Fitting a helical minibinder to a putative quinol monooxygenase

How does a small protein grip a surface where greasy side chains lie among charges and exposed backbone? Covering a hydrophobic patch can pay, but each polar group taken from water needs a new partner. That was the problem at a site formed by helix, strand and loop on a putative quinol monooxygenase from Micrococcales.

The target sequence: MYSVWVTLQVIAERETHFREAIAANAAASITDEPGCLSFDVIELDPEKLVFAFYERYASPEAFHEAHRQTPHYCEWRKAVETDVVPGSQVVTTGNLWLQK

The starting binder, 87 residues long: SSAEEAAKALYEYGKSVDESLVREILQSAYQVLKNRGFEKGRKKLKRAVEALLPEEVSEKVIEFLDKVKDESSFLKFLLETEKELSQ

Computed backbone of the complex, before any changes:
Amino acid sequence: MYSVWVTLQVIAERETHFREAIAANAAASITDEPGCLSFDVIELDPEKLVFAFYERYASPEAFHEAHRQTPHYCEWRKAVETDVVPGSQVVTTGNLWLQK
Amino acid sequence: SSAEEAAKALYEYGKSVDESLVREILQSAYQVLKNRGFEKGRKKLKRAVEALLPEEVSEKVIEFLDKVKDESSFLKFLLETEKELSQ
Repeated sequence: MYSVWVTLQVIAERETHFREAIAANAAASITDEPGCLSFDVIELDPEKLVFAFYERYASPEAFHEAHRQTPHYCEWRKAVETDVVPGSQVVTTGNLWLQK
Repeated sequence: SSAEEAAKALYEYGKSVDESLVREILQSAYQVLKNRGFEKGRKKLKRAVEALLPEEVSEKVIEFLDKVKDESSFLKFLLETEKELSQ
């Protein structure tokens, strides 16, 4: 299991488009990718529009290769270019060490 | 039945080899079923077992999944398999 933590800040004027874009990406990721096993979208700061995504993949390859080559990821990347504060997106990854 | 054999293949593999992977596969299929419906949930489980589990296990599960016709039977399978995995 491979965990992915993403944080980013949304451009205020783009909030509605962003919410639609991430909902579509999350839904397509879990539905169409055999190796995407969880995709949660979290509001860290509703006033500043800071979001986190918590994603779990079967392997590093399921994220770095398979997920990043999907059509829905390509559409998501276009939304990032217009909706996310430049330089605010941080992606942190790790292997699952302990799960109870 | 093919449902019982598929469930047994999954929970025995989970208990002996990788419980977290099997649990996550089952939970992901359940989430797709709940949010996107029976056909999408069934397809998710079929694709996941085919891609992530050994052929000996995945073949038994796919045999059941190709035969299941309704949401209630599919949901029963998910719940009973998870129950057995957690015992």

The binder faced the site with its second and third helices. Each variant was made from the best design so far, the working design, and compared with it. Every structure and binding outcome here was computed, and none was measured.

We begin with E24I. The binder's E24, on helix 2, lay against target M1 and L37, formed a salt bridge with R56 and hydrogen-bonded to Q99. The variant was predicted to bind more weakly. Isoleucine touched M1, L37 and R56 but made neither polar bond, which probably outweighed any gain in packing.

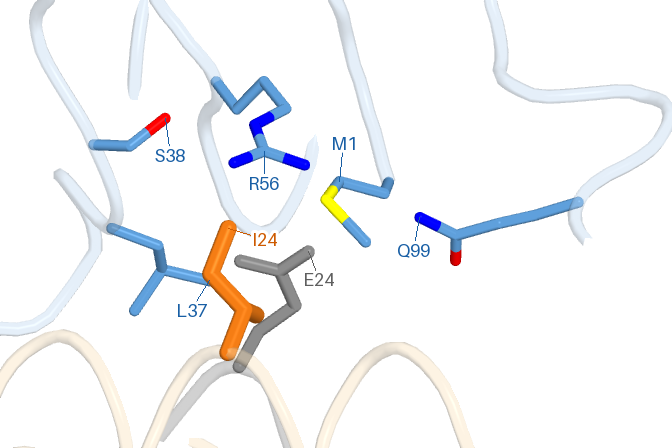
E24I near target M1, L37, R56 and Q99, with the old side chain gray, the new one orange and target residues blue. In every panel, a dashed line is a polar contact in that particular model; the text counts only contacts that most of the models share.

E24H put histidine in place of the same glutamate. Predicted binding was about unchanged. Histidine kept the packing and hydrogen-bonded to target R56, perhaps making up for the salt bridge.

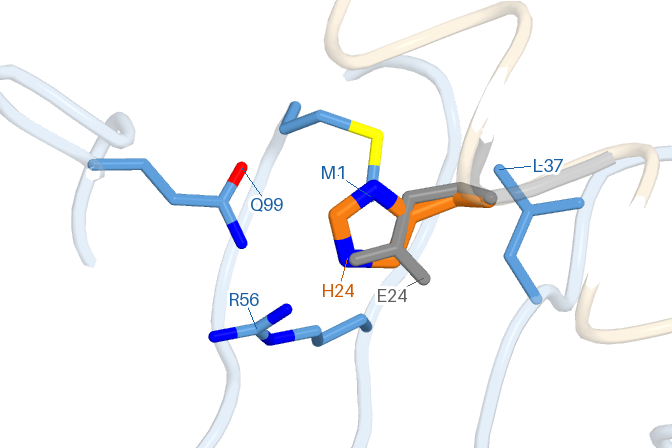
E24H beside target M1, L37, R56 and Q99.

R36Q changed a helix 2 arginine that hydrogen-bonded to target T31. The modelled interface held level. Glutamine made that bond too, so the charge seemed dispensable here. Neither this edit nor E24H was kept.

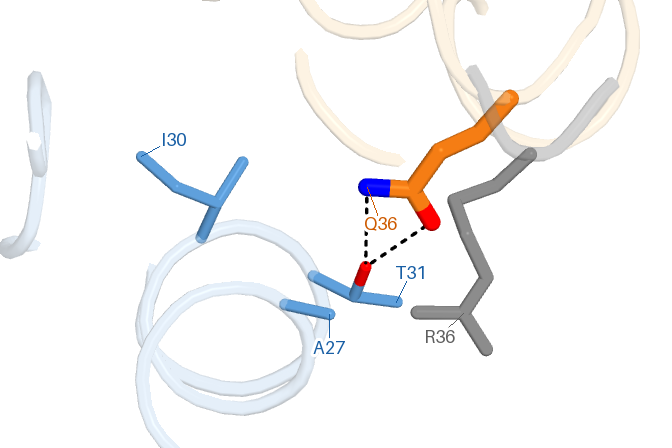
R36Q with target A27, I30 and T31.

On helix 3, K44E replaced a lysine that rested on target I30 and hydrogen-bonded to the backbone of I30, E33 and C36. The modelled interface deteriorated sharply, leaving no reliable binding pose. Lysine's ammonium group suits a cluster of carbonyl oxygens, which a carboxylate would be expected to repel.

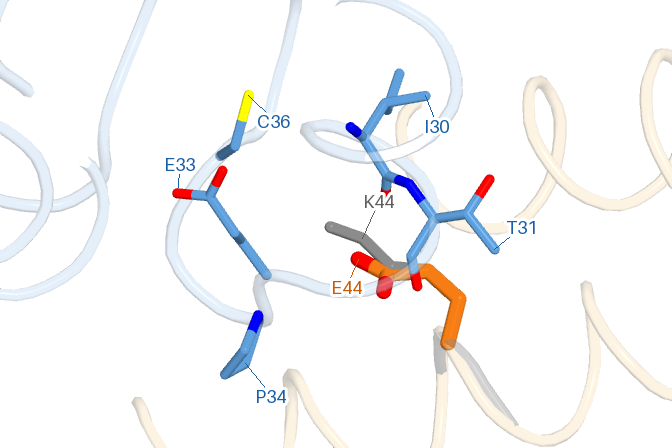
K44E laid onto the working design's pose, near target I30, E33 and C36.

One variant combined L21P, R36Q and K44R. The binder's L21, on helix 2, grazed target M1, L37 and A58, while R36 bonded to T31 and K44 to the backbone. Predicted binding was far weaker, with no convincing pose. Since R36Q alone had been neutral, suspicion fell on proline disrupting the helix or arginine fitting the lysine's place poorly.

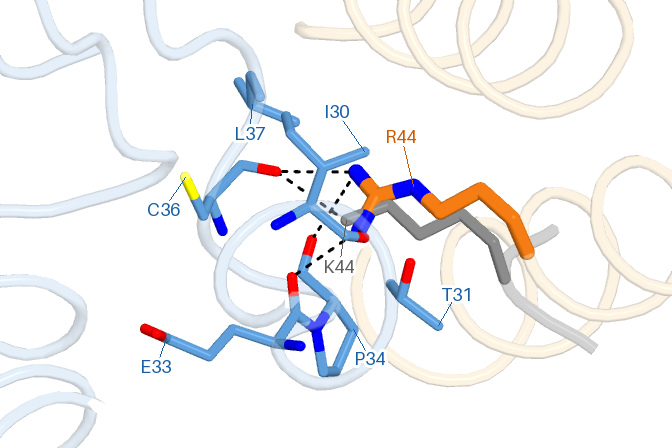
K44R among target I30, E33, P34 and C36.

I25W altered a helix 2 residue that only brushed target L37. The variant was predicted to bind much more weakly and found no dependable pose. Tryptophan may have been too bulky for the interface or the binder's own core.

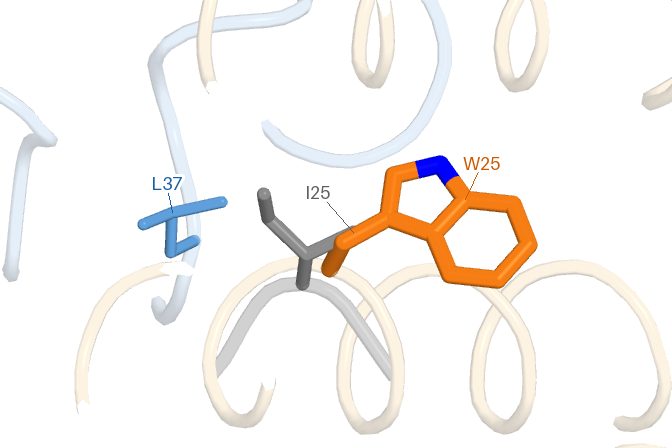
I25W laid onto the working design's pose, beside target L37.

Next came L52E, at a helix 3 leucine resting on target A58. The modelled interface deteriorated badly, and the binder could not be placed with confidence. A charge was probably costly against this nonpolar spot.

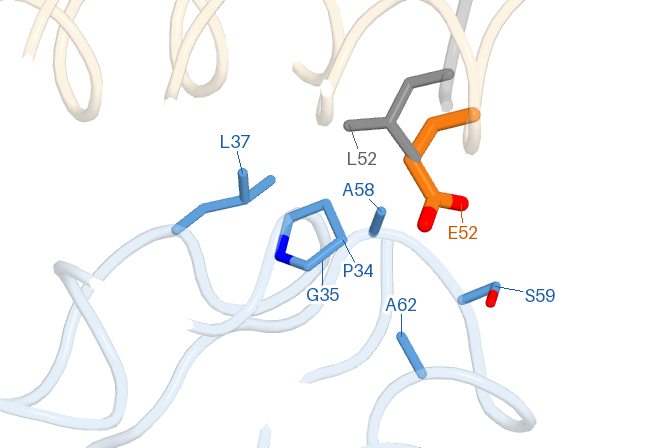
L52E near target P34, L37 and A58.

L52V exchanged the same leucine for a smaller hydrophobic residue. Binding was predicted to weaken. Valine still met target A58, so the contacts gave no clear explanation, though it is shorter and less suited to helices.

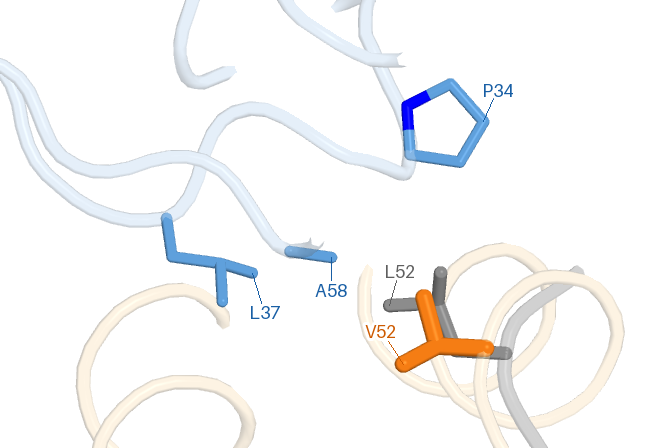
L52V with target P34, L37 and A58.

A48L enlarged a helix 3 alanine in light contact with target P34. The variant was predicted to bind far more weakly, without a settled pose. There was probably little room beside that target loop.

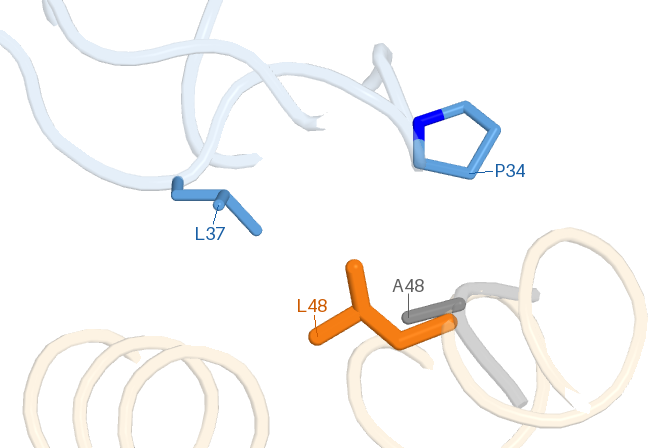
A48L next to target P34 and L37.

S20Q, L21A and L52Y came together. The binder's S20 had hydrogen-bonded to target Q99, L21 had grazed M1, L37 and A58, and L52 had leaned on A58. The modelled interface deteriorated greatly, and no trustworthy pose remained. Tyrosine may have crowded the contact, but no edit could be singled out.

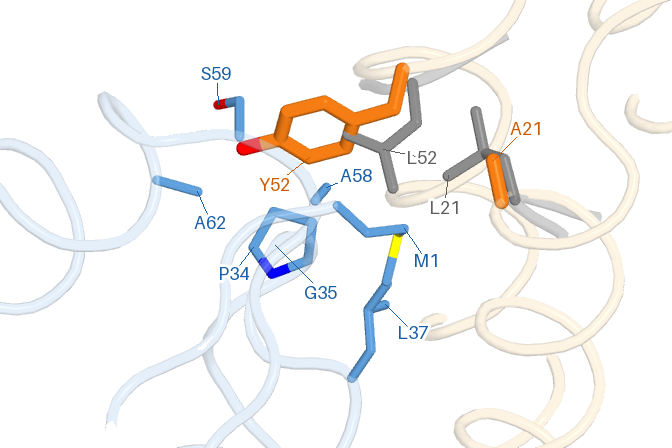
L52Y and L21A near target M1, L37 and A58.

Another variant joined L21S with K40M and R47N on helix 3. Besides L21's light contacts, the binder's K40 had skimmed target T31, and R47 had hydrogen-bonded to the backbone of D32. Weaker binding was predicted. Methionine packed on T31, but serine only brushed M1 and asparagine only P34. The binder's E24 and V32 also lost packing, so the cost may have been shared.

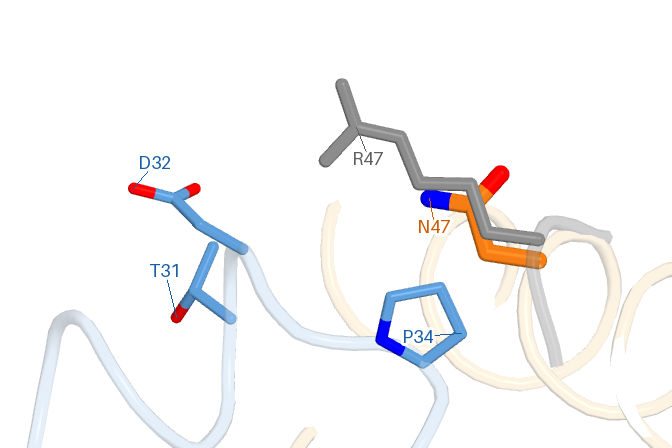
R47N near target T31, D32 and P34.

E24R reversed the charge of the binder's partner for target R56. The modelled interface deteriorated. Arginine lay against M1, L37 and R56, but lost the polar bonds and set two positive charges close together, a likely penalty.

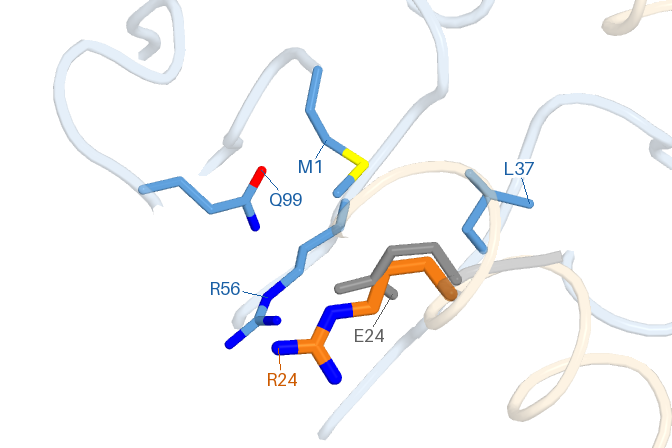
E24R beside target M1, L37, R56 and Q99.

L21F swapped the leucine that grazed target M1, L37 and A58 for an aromatic residue. This variant was predicted to bind more tightly and became the working design. Phenylalanine packed properly against the same residues, apparently covering a hydrophobic patch that leucine had hardly reached.

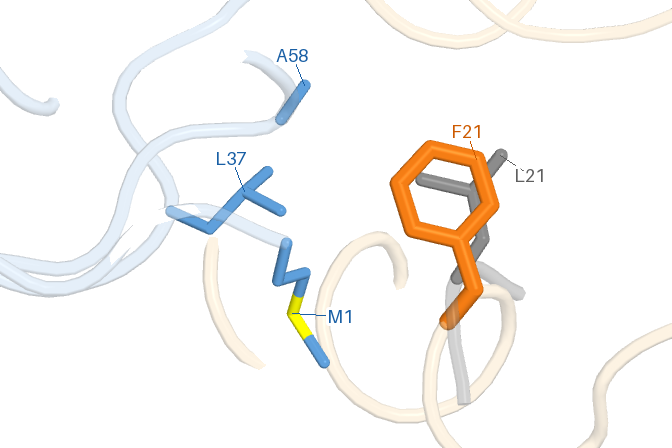
L21F with target M1, L37 and A58.

K44M revisited the lysine bonded to the target backbone at I30, E33 and C36. Predicted binding fell steeply, and no credible pose emerged. Methionine has a similar shape but no ammonium group, suggesting that the charged, hydrogen-bonding tip was what mattered.

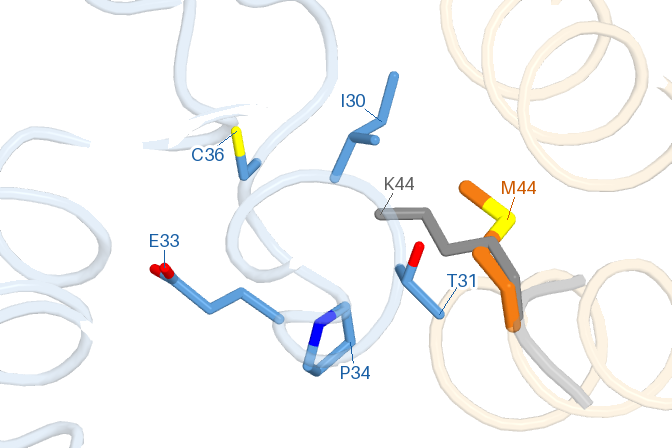
K44M laid onto the working design's pose, near target I30, E33 and C36.

N35F changed a helix 2 asparagine with no lasting target contact. The modelled interface improved, and the edit joined L21F in the working design. Phenylalanine made no persistent contact either, so the contacts left the gain unexplained.

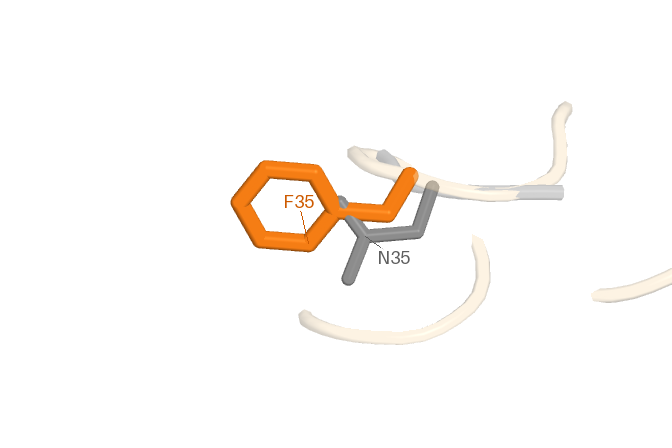
N35F, with no target residue close enough to be drawn.

E24A, V32G and R47H were tried together. The binder's E24 had been paired with target R56 and Q99, V32 had packed on I30 and T31, and R47 now only skirted D32 and P34. Tighter binding was predicted, and all three edits were carried forward. Alanine kept the packing on M1 and L37 without the polar bonds, glycine scarcely touched the target, and histidine settled on P34. Elsewhere, the binder's F35 reached target A26 and A27, and its Q31 bonded to the backbone of F39, although S28 and A51 lost some packing. Smaller side chains may have let helix 2 reseat, but no edit could be credited alone.

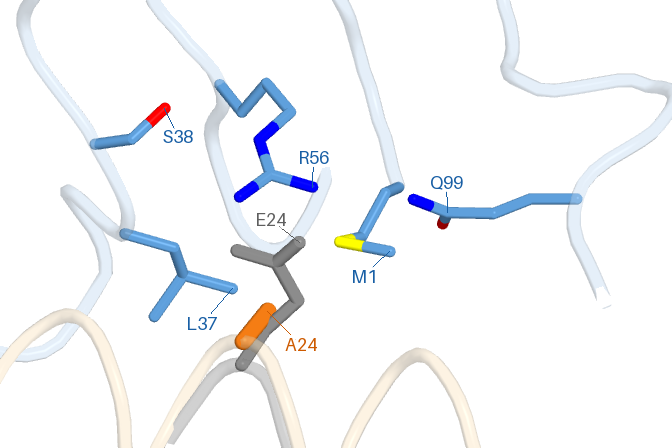
E24A near target M1, L37, R56 and Q99.

Q27V, K44R and A48E formed another set. The binder's Q27 had hydrogen-bonded to target R56, K44 had held the backbone while touching I30 and P34, and A48 had grazed P34. The modelled interface deteriorated severely, with no reliable pose. Lost hydrogen bonds or crowding near P34 could each have been responsible.

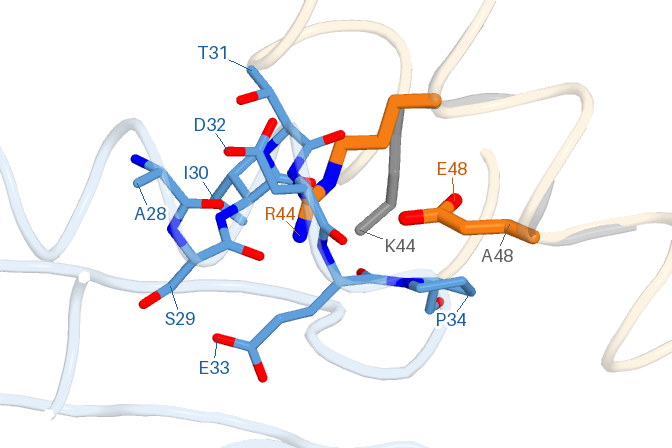
K44R and A48E laid onto the working design's pose, near target I30, E33 and P34.

The best design overall carried L21F, E24A, V32G, N35F and R47H. It was predicted to bind far more tightly than the start, with a confidently modelled interface.

Its sequence: SSAEEAAKALYEYGKSVDESFVRAILQSAYQGLKFRGFEKGRKKLKHAVEALLPEEVSEKVIEFLDKVKDESSFLKFLLETEKELSQ

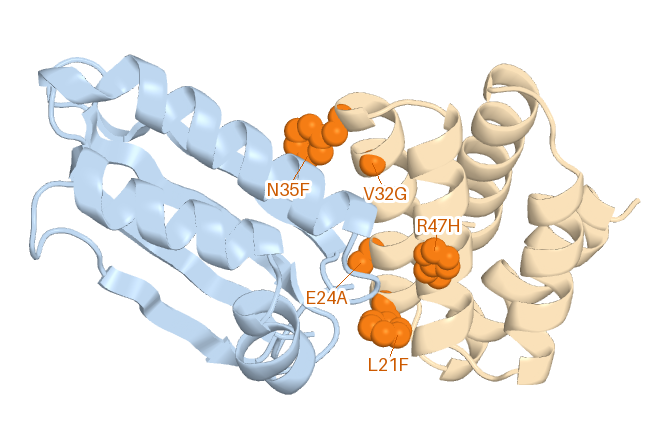
The final complex, with the target pale blue, the binder pale orange and side chains that differ from the start as orange spheres.

So what did this target want? The predictions favored lysine at binder position 44, bonded to the target backbone at I30, E33 and C36. Glutamate and methionine there were heavily penalized, as were both variants containing arginine, though it was never tried alone. They also favored hydrophobic cover, with phenylalanine at binder position 21 over target M1, L37 and A58, and leucine at 52 against A58. Phenylalanine at 35 helped too, and eventually lay on target A26, A27 and I30.

Around these, the binder's Q27, Q31 and R36 supplied hydrogen bonds to target R56, the F39 backbone and T31. At binder position 24, the predictions accepted a polar partner for R56, or alanine in company with glycine at 32 and histidine at 47, but disfavored isoleucine and arginine. They also argued against bulk at binder positions 25 and 48, and against a negative charge or a shorter, branched side chain at 52.